Side-chain swaps in a minibinder against an ASCH domain protein

The target is an ASCH domain-containing protein from Nonomuraea cavernae.

Target sequence: MELGTPGEMRRELTDLTLSGAKQATAGLLELDYHAENEALEHIGERLAVVDDSGARVAVVEVVGIRLVPFAGVPWEFALAEGEGYRSIEHWREVHRRFWAAEGCQIDDSSTVVCLWYRLVSL

Starting binder: QKPKRPPTRESVLEFLEAILRNAESNYERIREALENGEDEDFTEEELENRLESMEADMEFLREQIEALQ

A model of the two together, with the target as the first chain:
């Protein structure tokens, strides 16, 4: 599991996960799964968290997965991401910009993969 | 990085159907574990909550598939 984009963002999101402040992450079904030929995670699956060198820095376990439209991403999920979002509207603004920078223009019906996890080991 | 092209309706349907089949398989596996009491890592309540959220996701996938047909 590679969090965010390489560099400072990945380090920050990885550190939030290692501290326990970040317990969730969002993906796009099309961008991160279909286009990458990746299967959805399943509850109970263990994932290696990797840094930019490819080093395994932690193991997390998937404790929840949900498929929701972008307009339906719940505030409780945004809180679980542990990234300091002020509101669900702030979460949407940040994610529209993030995914636009990745070359993906989204709308309210775009399918978001909401993934909850817990730290298992370092 | 190569320019991305929009996915075809057919390839999206095939992908959604594959995800749905995997979810159905995992649902049955968890359901059997719950009935047999064979899960060491999770309580009965945790397994029941997982089944409920998996049911919601399968329903969402079926709605998406139907909308594209």
């Amino acid at each position: 599991m590679e969090l965010g984009t390489p560099g400072e963002m990945r380090r920050e999101l990885t550190d939030l996960t290692l501290s326990g402040a970040k317990q969730a992450t969002a993906g796009l079904l099309e961008l991160d799964y279909h286009a990458e030929n990746e299967a959805l995670e399943h509850i109970g699956e263990r994932l290696a968290v990797v840094d930019d060198s490819g080093a395994r820095v932690a193991v997390v376990e998937v404790v929840g997965i949900r498929l929701v439209p972008f307009a339906g991403v719940p505030w409780e999920f945004a809180l679980a991401e542990g990234e300091g979002y002020r509101s669900i509207e702030h979460w949407r603004e940040v994610h529209r910009r993030f995914w636009a920078a990745e070359g993906c223009q989204i709308d309210d019906s775009s399918t978001v993969v909401c993934l909850w996890y817990r730290l298992v080991s370092l | 990085q190569k320019p991305k092209r929009p996915p075809t309706r057919e390839s999206v349907l095939e992908f959604l159907e594959a995800i749905l089949r995997n979810a159905e398989s995992n649902y049955e596996r968890i359901r059997e574990a719950l009935e047999n009491g064979e899960d060491e890592d999770f309580t009965e309540e945790e397994l029941e909550n997982r089944l409920e959220s998996m049911e919601a996701d399968m329903e969402f996938l079926r709605e998406q598939i139907e909308a594209l047909q």

All structures and effects on binding described here are computer predictions, not measurements.

Round 1 makes two swaps in the binder's first helix, V12→R and A18→E. V12 only grazes target H34, and A18 has no consistent partner. Predicted affinity is much higher, and both swaps are kept. R12 lies against target E30 and H34 and forms a salt bridge with E30. The binder's N-terminal loop also engages: the P3 backbone hydrogen-bonds to target N37, K4 pairs with target E36, and R5 rests on target H34, while P7 loses target E30. Since E18 still has no partner, the longer, positively charged arginine is the likelier cause, though it is not tested alone.

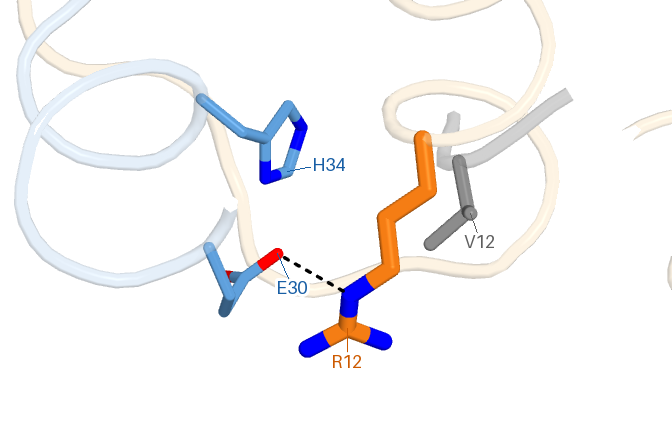
V12→R beside target E30 and H34, with the old side chain in gray, the new one in orange and target residues in blue. Dashes in these pictures mark polar contacts in a single prediction; the discussion ignores those that don't recur across predictions.

Round 2 tries P7→F in the binder's N-terminal loop, where the proline now just brushes target H34. Predicted binding is sharply reduced, so the proline stays. F7 does reach target E30, but that contact evidently does not compensate. Proline restricts the backbone, and it may be holding the loop in a shape that presents its neighbors to the target.

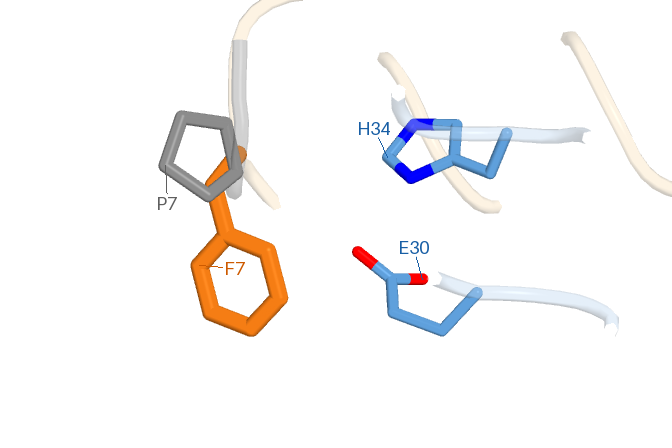
P7→F with target E30 and H34.

Round 3 combines R12→Y with D41→S. R12 has its salt bridge to target E30 and leans on H34, while D41, in the loop between the binder's helices, makes no lasting contact. The variant is a better predicted binder and becomes the best design so far. Y12 gives up the salt bridge but covers target L29, E30 and H34, with a backbone hydrogen bond to H34. Binder S11 also bonds to target H34 through its backbone, I19 reaches target L29, and S53 meets target R66. The ring may suit this partly nonpolar patch. S41 has no stable contact here, but removing a negative charge near an acidic target could also help.

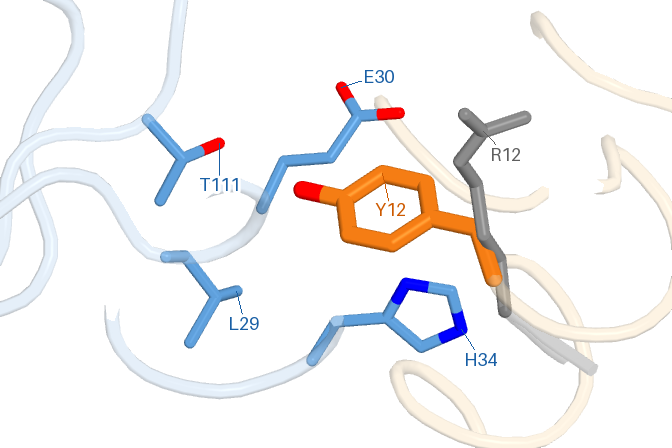
R12→Y with target L29, E30, H34 and T111.

Round 4 pairs Y12→R with F60→L. Y12 sits on target L29, E30 and H34, and F60, in the binder's second helix, covers target L67, V68, P69 and T111. Predicted binding is essentially unchanged, and neither swap is kept. R12 recovers the salt bridge and loses target L29, while L60 holds target L67, V68 and P69 but not T111. Leucine seems an adequate hydrophobic substitute. Unless the swaps offset each other, arginine is about as good as tyrosine at position 12, which cautions against crediting round 3 to the tyrosine alone.

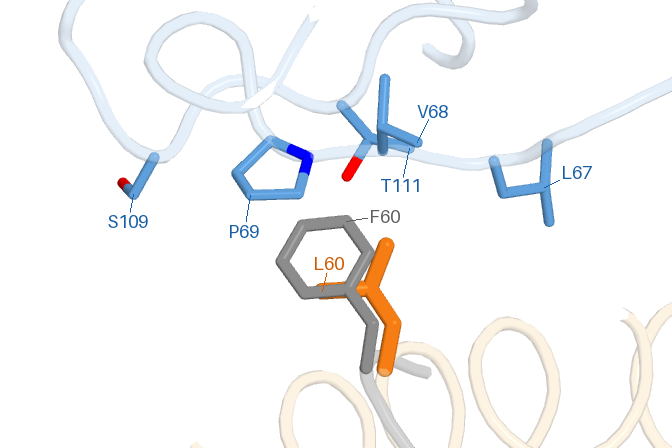
F60→L with target L67, V68, P69, S109 and T111.

Round 5 makes D57→M and F60→A in the second helix. D57 lies against target R66 and L67, forming a salt bridge with the former and a hydrogen bond to the backbone of the latter. F60 covers the adjoining hydrophobic patch. The modelled interaction gets far weaker, and the pair is dropped. The variant cannot be placed reliably on the target, so there are no new contacts to read. Removing a polar anchor and a large nonpolar contact together probably leaves this helix too little to hold on with.

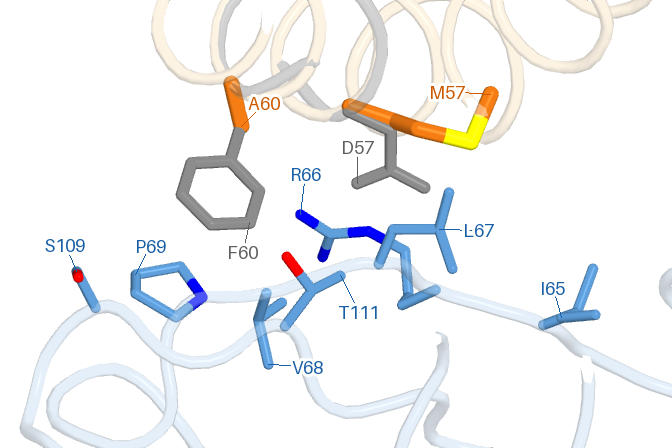
D57→M and F60→A laid onto the earlier design's pose, with target I65 through P69, S109 and T111.

Round 6 tests F60→Y and L61→A. Both original residues touch target L67, and F60 extends to target V68, P69 and T111. Predicted affinity is lower, so neither is carried forward. Y60 keeps all but V68 and adds a hydrogen bond to target T111. A61 no longer reaches the target, and binder S53 loses target R66. Lost leucine packing is a plausible cause, although a cost from the tyrosine hydroxyl cannot be excluded.

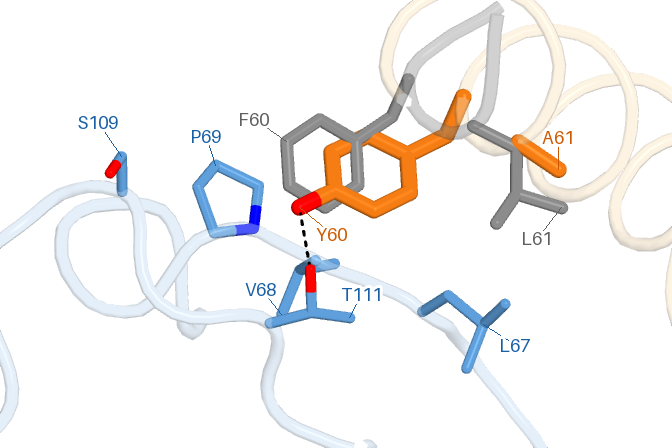
F60→Y and L61→A with target L67, V68, P69, S109 and T111.

Round 7 is I19→T, at a first-helix position that touches target L29 and L40. Predicted binding stays about level, and isoleucine is retained. T19 contacts only target L40. Binder Y12, S53 and F60 lose target L29, R66 and V68 respectively, while binder R50 gains a hydrogen bond to the backbone of target V63. The lost contacts may be minor, or the new bond may balance them.

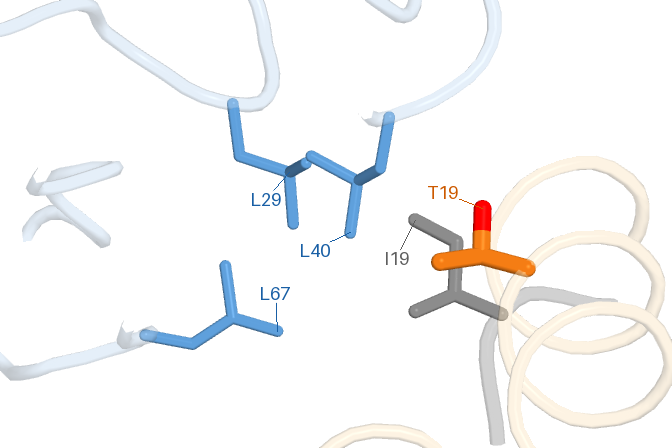
I19→T with target L29, L40 and L67.

Round 8 couples K2→S with F60→L. K2 rests on target N37, and F60 on the patch around target L67. The modelled interaction is about as strong as before, and the best design so far stands. S2 only skims target N37, and L60 again holds target L67, V68 and P69. This supports the idea that position 60 does not need an aromatic ring.

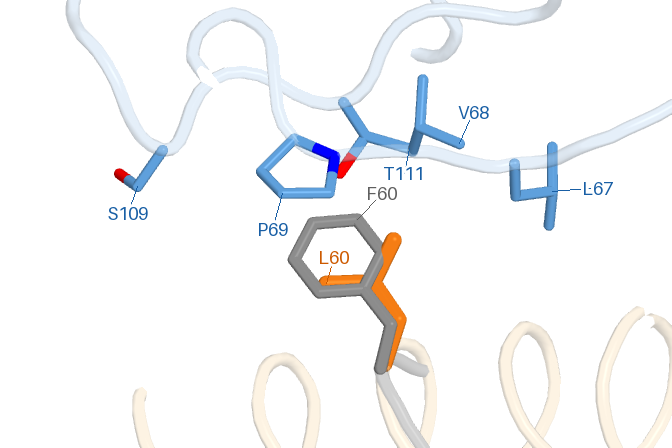
F60→L beside target L67, V68, P69, S109 and T111.

Round 9 makes Y12→F and F42→R. Y12 contacts target L29, E30 and H34, and F42, in the binder's connecting loop, touches target I43. Predicted affinity hardly moves, and the swaps are set aside. F12 reproduces the tyrosine's contacts, including the backbone hydrogen bond, so the hydroxyl looks dispensable. R42 comes away from the target without an evident penalty, while binder K2 picks up a salt bridge with target E38.

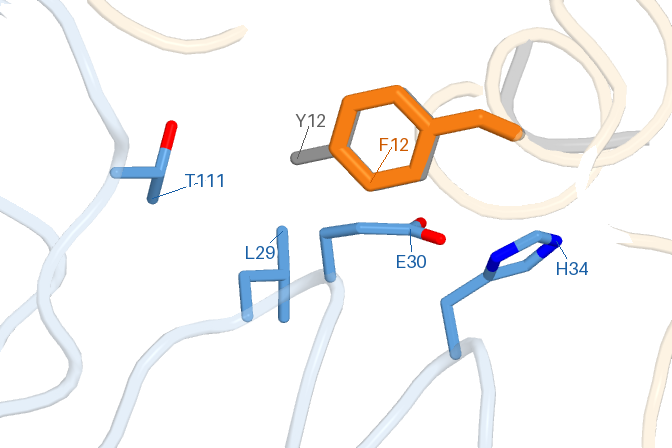
Y12→F with target L29, E30, H34 and T111.

Round 10 tries K4→P and L61→I. K4 forms a salt bridge with target E36, and L61 lies on target L67. The pair is predicted to impair binding and is discarded. P4 makes only glancing contact with target A35 and N37, whereas I61 still meets target L67. The lost charge pair is the most visible explanation, but proline could also reshape the loop, and β-branched isoleucine is less comfortable in a helix than leucine.

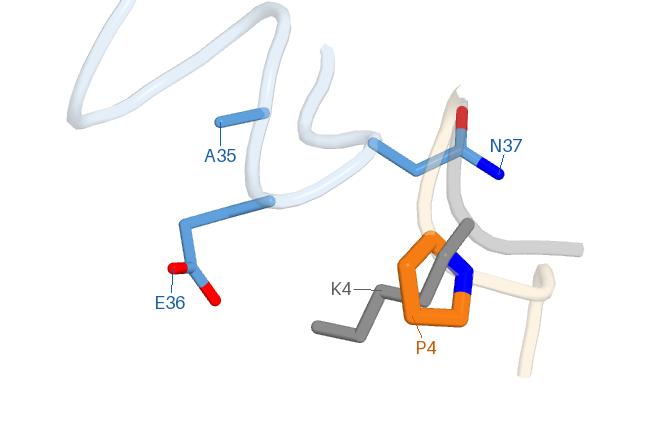
K4→P with target A35, E36 and N37.

Round 11 is the single swap R50→N in the second helix, where the arginine leans on target I43. Predicted binding is improved, making this the best design so far. N50 still touches target I43, and the first helix now joins in: N26 meets target H42, R29 hydrogen-bonds to the backbone of target I43, and I30 sits against that same residue. Binder S11 loses its backbone bond to target H34, and Y12 and S53 lose target L29 and R66. The shorter side chain probably makes room for this target loop to settle against both helices.

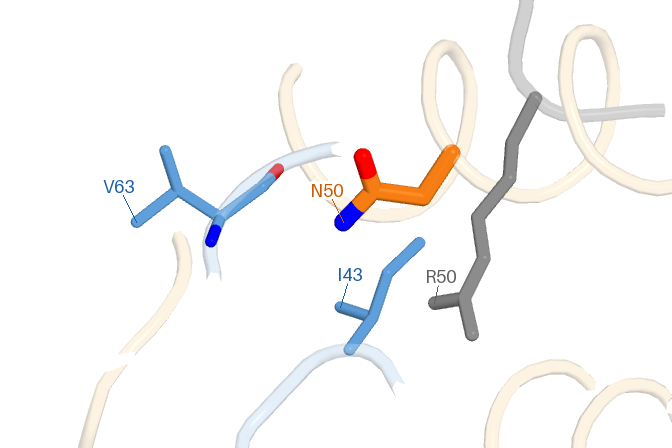
R50→N with target I43 and V63.

Round 12 combines I30→L and D57→T. I30 touches target I43, and D57 grips target R66 and L67. The result is a poorer predicted binder, and it is not kept. L30 preserves its contact. T57 loses both partners and instead hydrogen-bonds to the backbone of target I65, as does binder S53. Letting go of target R66 and L67 seems the likelier problem, though the swaps are not separated.

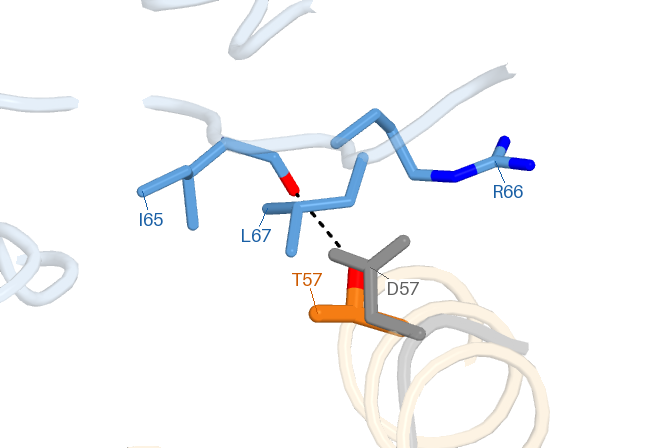
D57→T with target I65, R66 and L67.

Round 13 makes Y12→E and F15→Y in the first helix. Y12 lies on target E30 and H34, and F15 nestles among target L29, Y33 and H34. The modelled interaction gets weaker, so both are dropped. E12 scarcely reaches target H34, while Y15 keeps its packing and adds a hydrogen bond to the backbone of target E38. Binder K2, P3 and K4 lose their hold on target N37 and E36. Repulsion between the new glutamate and target E30 is a reasonable guess, but the added hydroxyl might also displace the N-terminal loop.

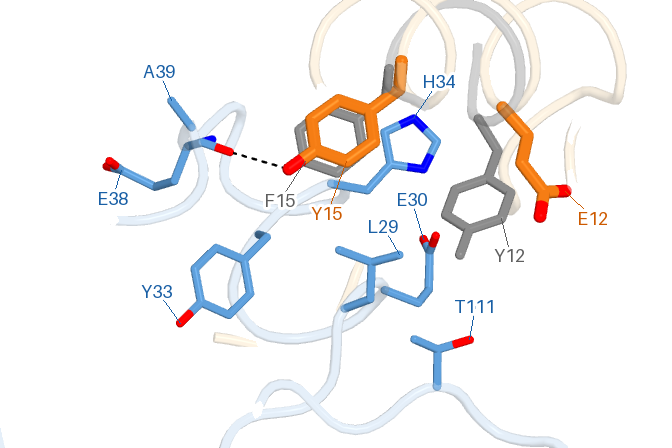
Y12→E and F15→Y with target L29, E30, Y33, H34 and E38.

Round 14 tests S53→G and D57→N. S53 lightly brushes target I65 and R66, and D57 has its salt bridge to target R66 and its bond to the L67 backbone. Predicted binding is about the same, and the design stays as it is. G53 grazes target R66. N57 lies along that arginine and hydrogen-bonds to it and to the backbone of target I65 and L67, while binder E46 gains a salt bridge with target R118. Neutral hydrogen bonding can apparently stand in for the charge at position 57.

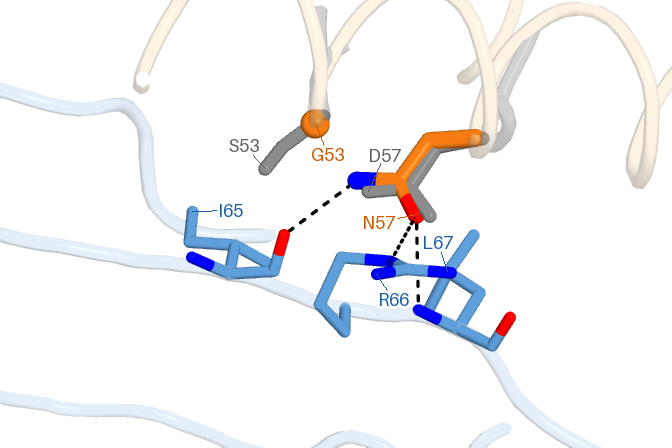
D57→N and S53→G with target I65, R66 and L67.

Round 15 pairs K2→E with A56→V. K2 contacts target N37, and A56, in the second helix, is just within reach of target R66. There is no appreciable change in predicted affinity, and neither swap is adopted. E2 and V56 make only marginal contact with those same partners. Both positions probably sit at the rim of the interface, where charge and size matter little.

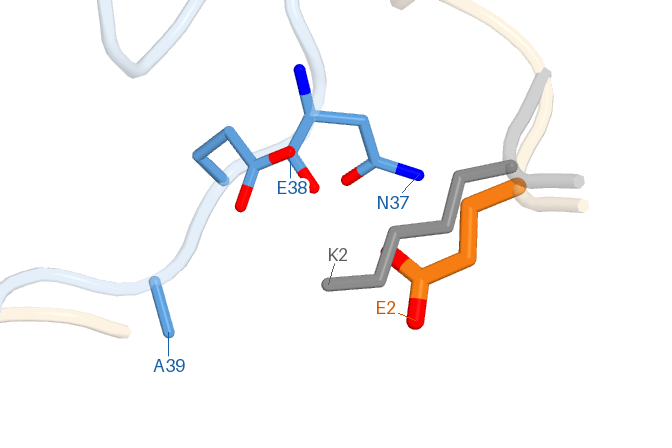
K2→E with target N37, E38 and A39.

Round 16 is S53→A, replacing a serine that skims target I65 and R66. Predicted binding is effectively unchanged, and the serine remains. A53 makes the same faint contacts, and binder N50 gains a hydrogen bond to the backbone of target V63. As the glycine variant also suggests, the serine hydroxyl seems to contribute little.

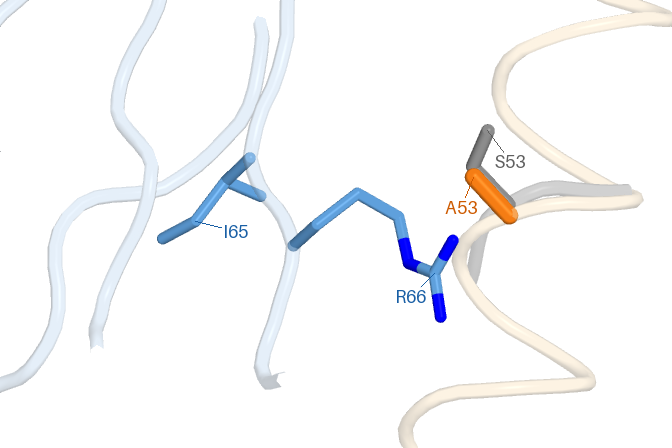
S53→A with target I65 and R66.

Round 17 tries D57→W, replacing the aspartate that bonds to target R66 and L67. The modelled interaction holds about steady, so the swap is not taken up. W57 spreads over target L40, I65, R66 and L67 and hydrogen-bonds to the I65 backbone. Binder F60 trades target T111 for V68, and binder Q64 bonds to target T111. Broader packing appears to offset the lost salt bridge. Aspartate, asparagine and tryptophan all engage target R66 and L67, which threonine does not.

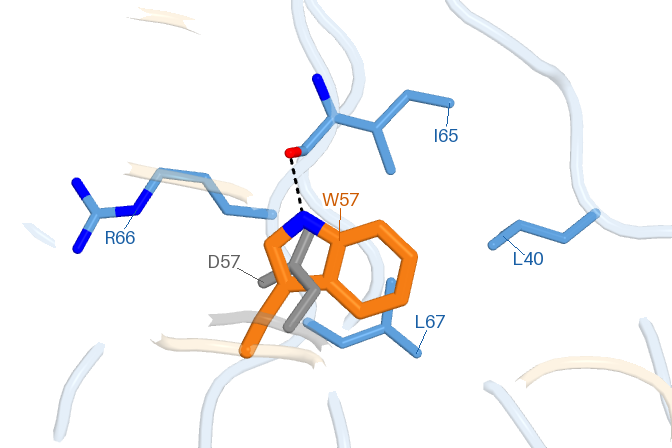
D57→W with target L40, I65, R66 and L67.

The best design overall is the one from round 11. It carries V12→Y, A18→E, D41→S and R50→N, and its predicted affinity is far higher than that of the starting binder.

Final binder: QKPKRPPTRESYLEFLEEILRNAESNYERIREALENGEDESFTEEELENNLESMEADMEFLREQIEALQ

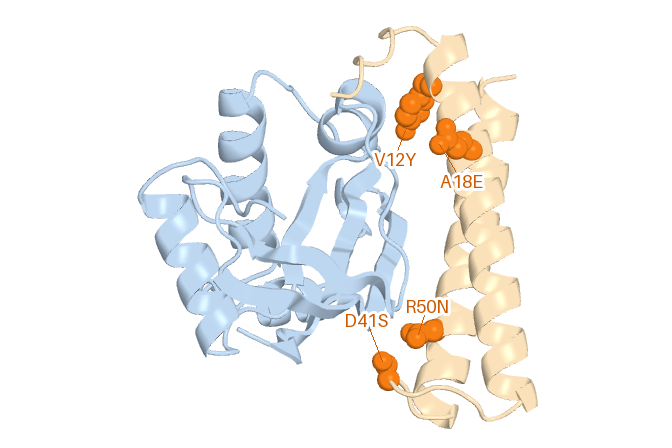
The final complex, with the target in pale blue, the binder in pale orange and side chains that differ from the start as orange spheres.

The predictions favor a binder that covers three areas of this target. At the target stretch from L29 to N37, binder F15 supplies hydrophobic packing, and position 12 does well with a large side chain, either an aromatic ring or arginine. The binder's N-terminal loop lies alongside, with K4 paired to target E36 and proline strongly preferred over phenylalanine at position 7.

At target H42 and I43, the predictions favor asparagine over arginine at binder position 50, with N26, R29, I30, F42 and M54 gathered around the target loop. In the final model, binder S41 also hydrogen-bonds to nearby target E61 and, through its backbone, to R118. Along the target strand from R66 to P69, binder position 57 appears to need a side chain that engages both R66 and L67, by polar bonds or broad packing, backed by phenylalanine or leucine at 60 and leucine at 61. Binder positions 2, 19, 42, 53 and 56 tolerate the swaps tried.

The clearest thing to avoid is P7→F. On the less direct evidence of paired swaps, the predictions also disfavor an acid at binder position 12 facing target E30, giving up the K4 salt bridge, threonine at 57, and trimming 60 or 61 to alanine.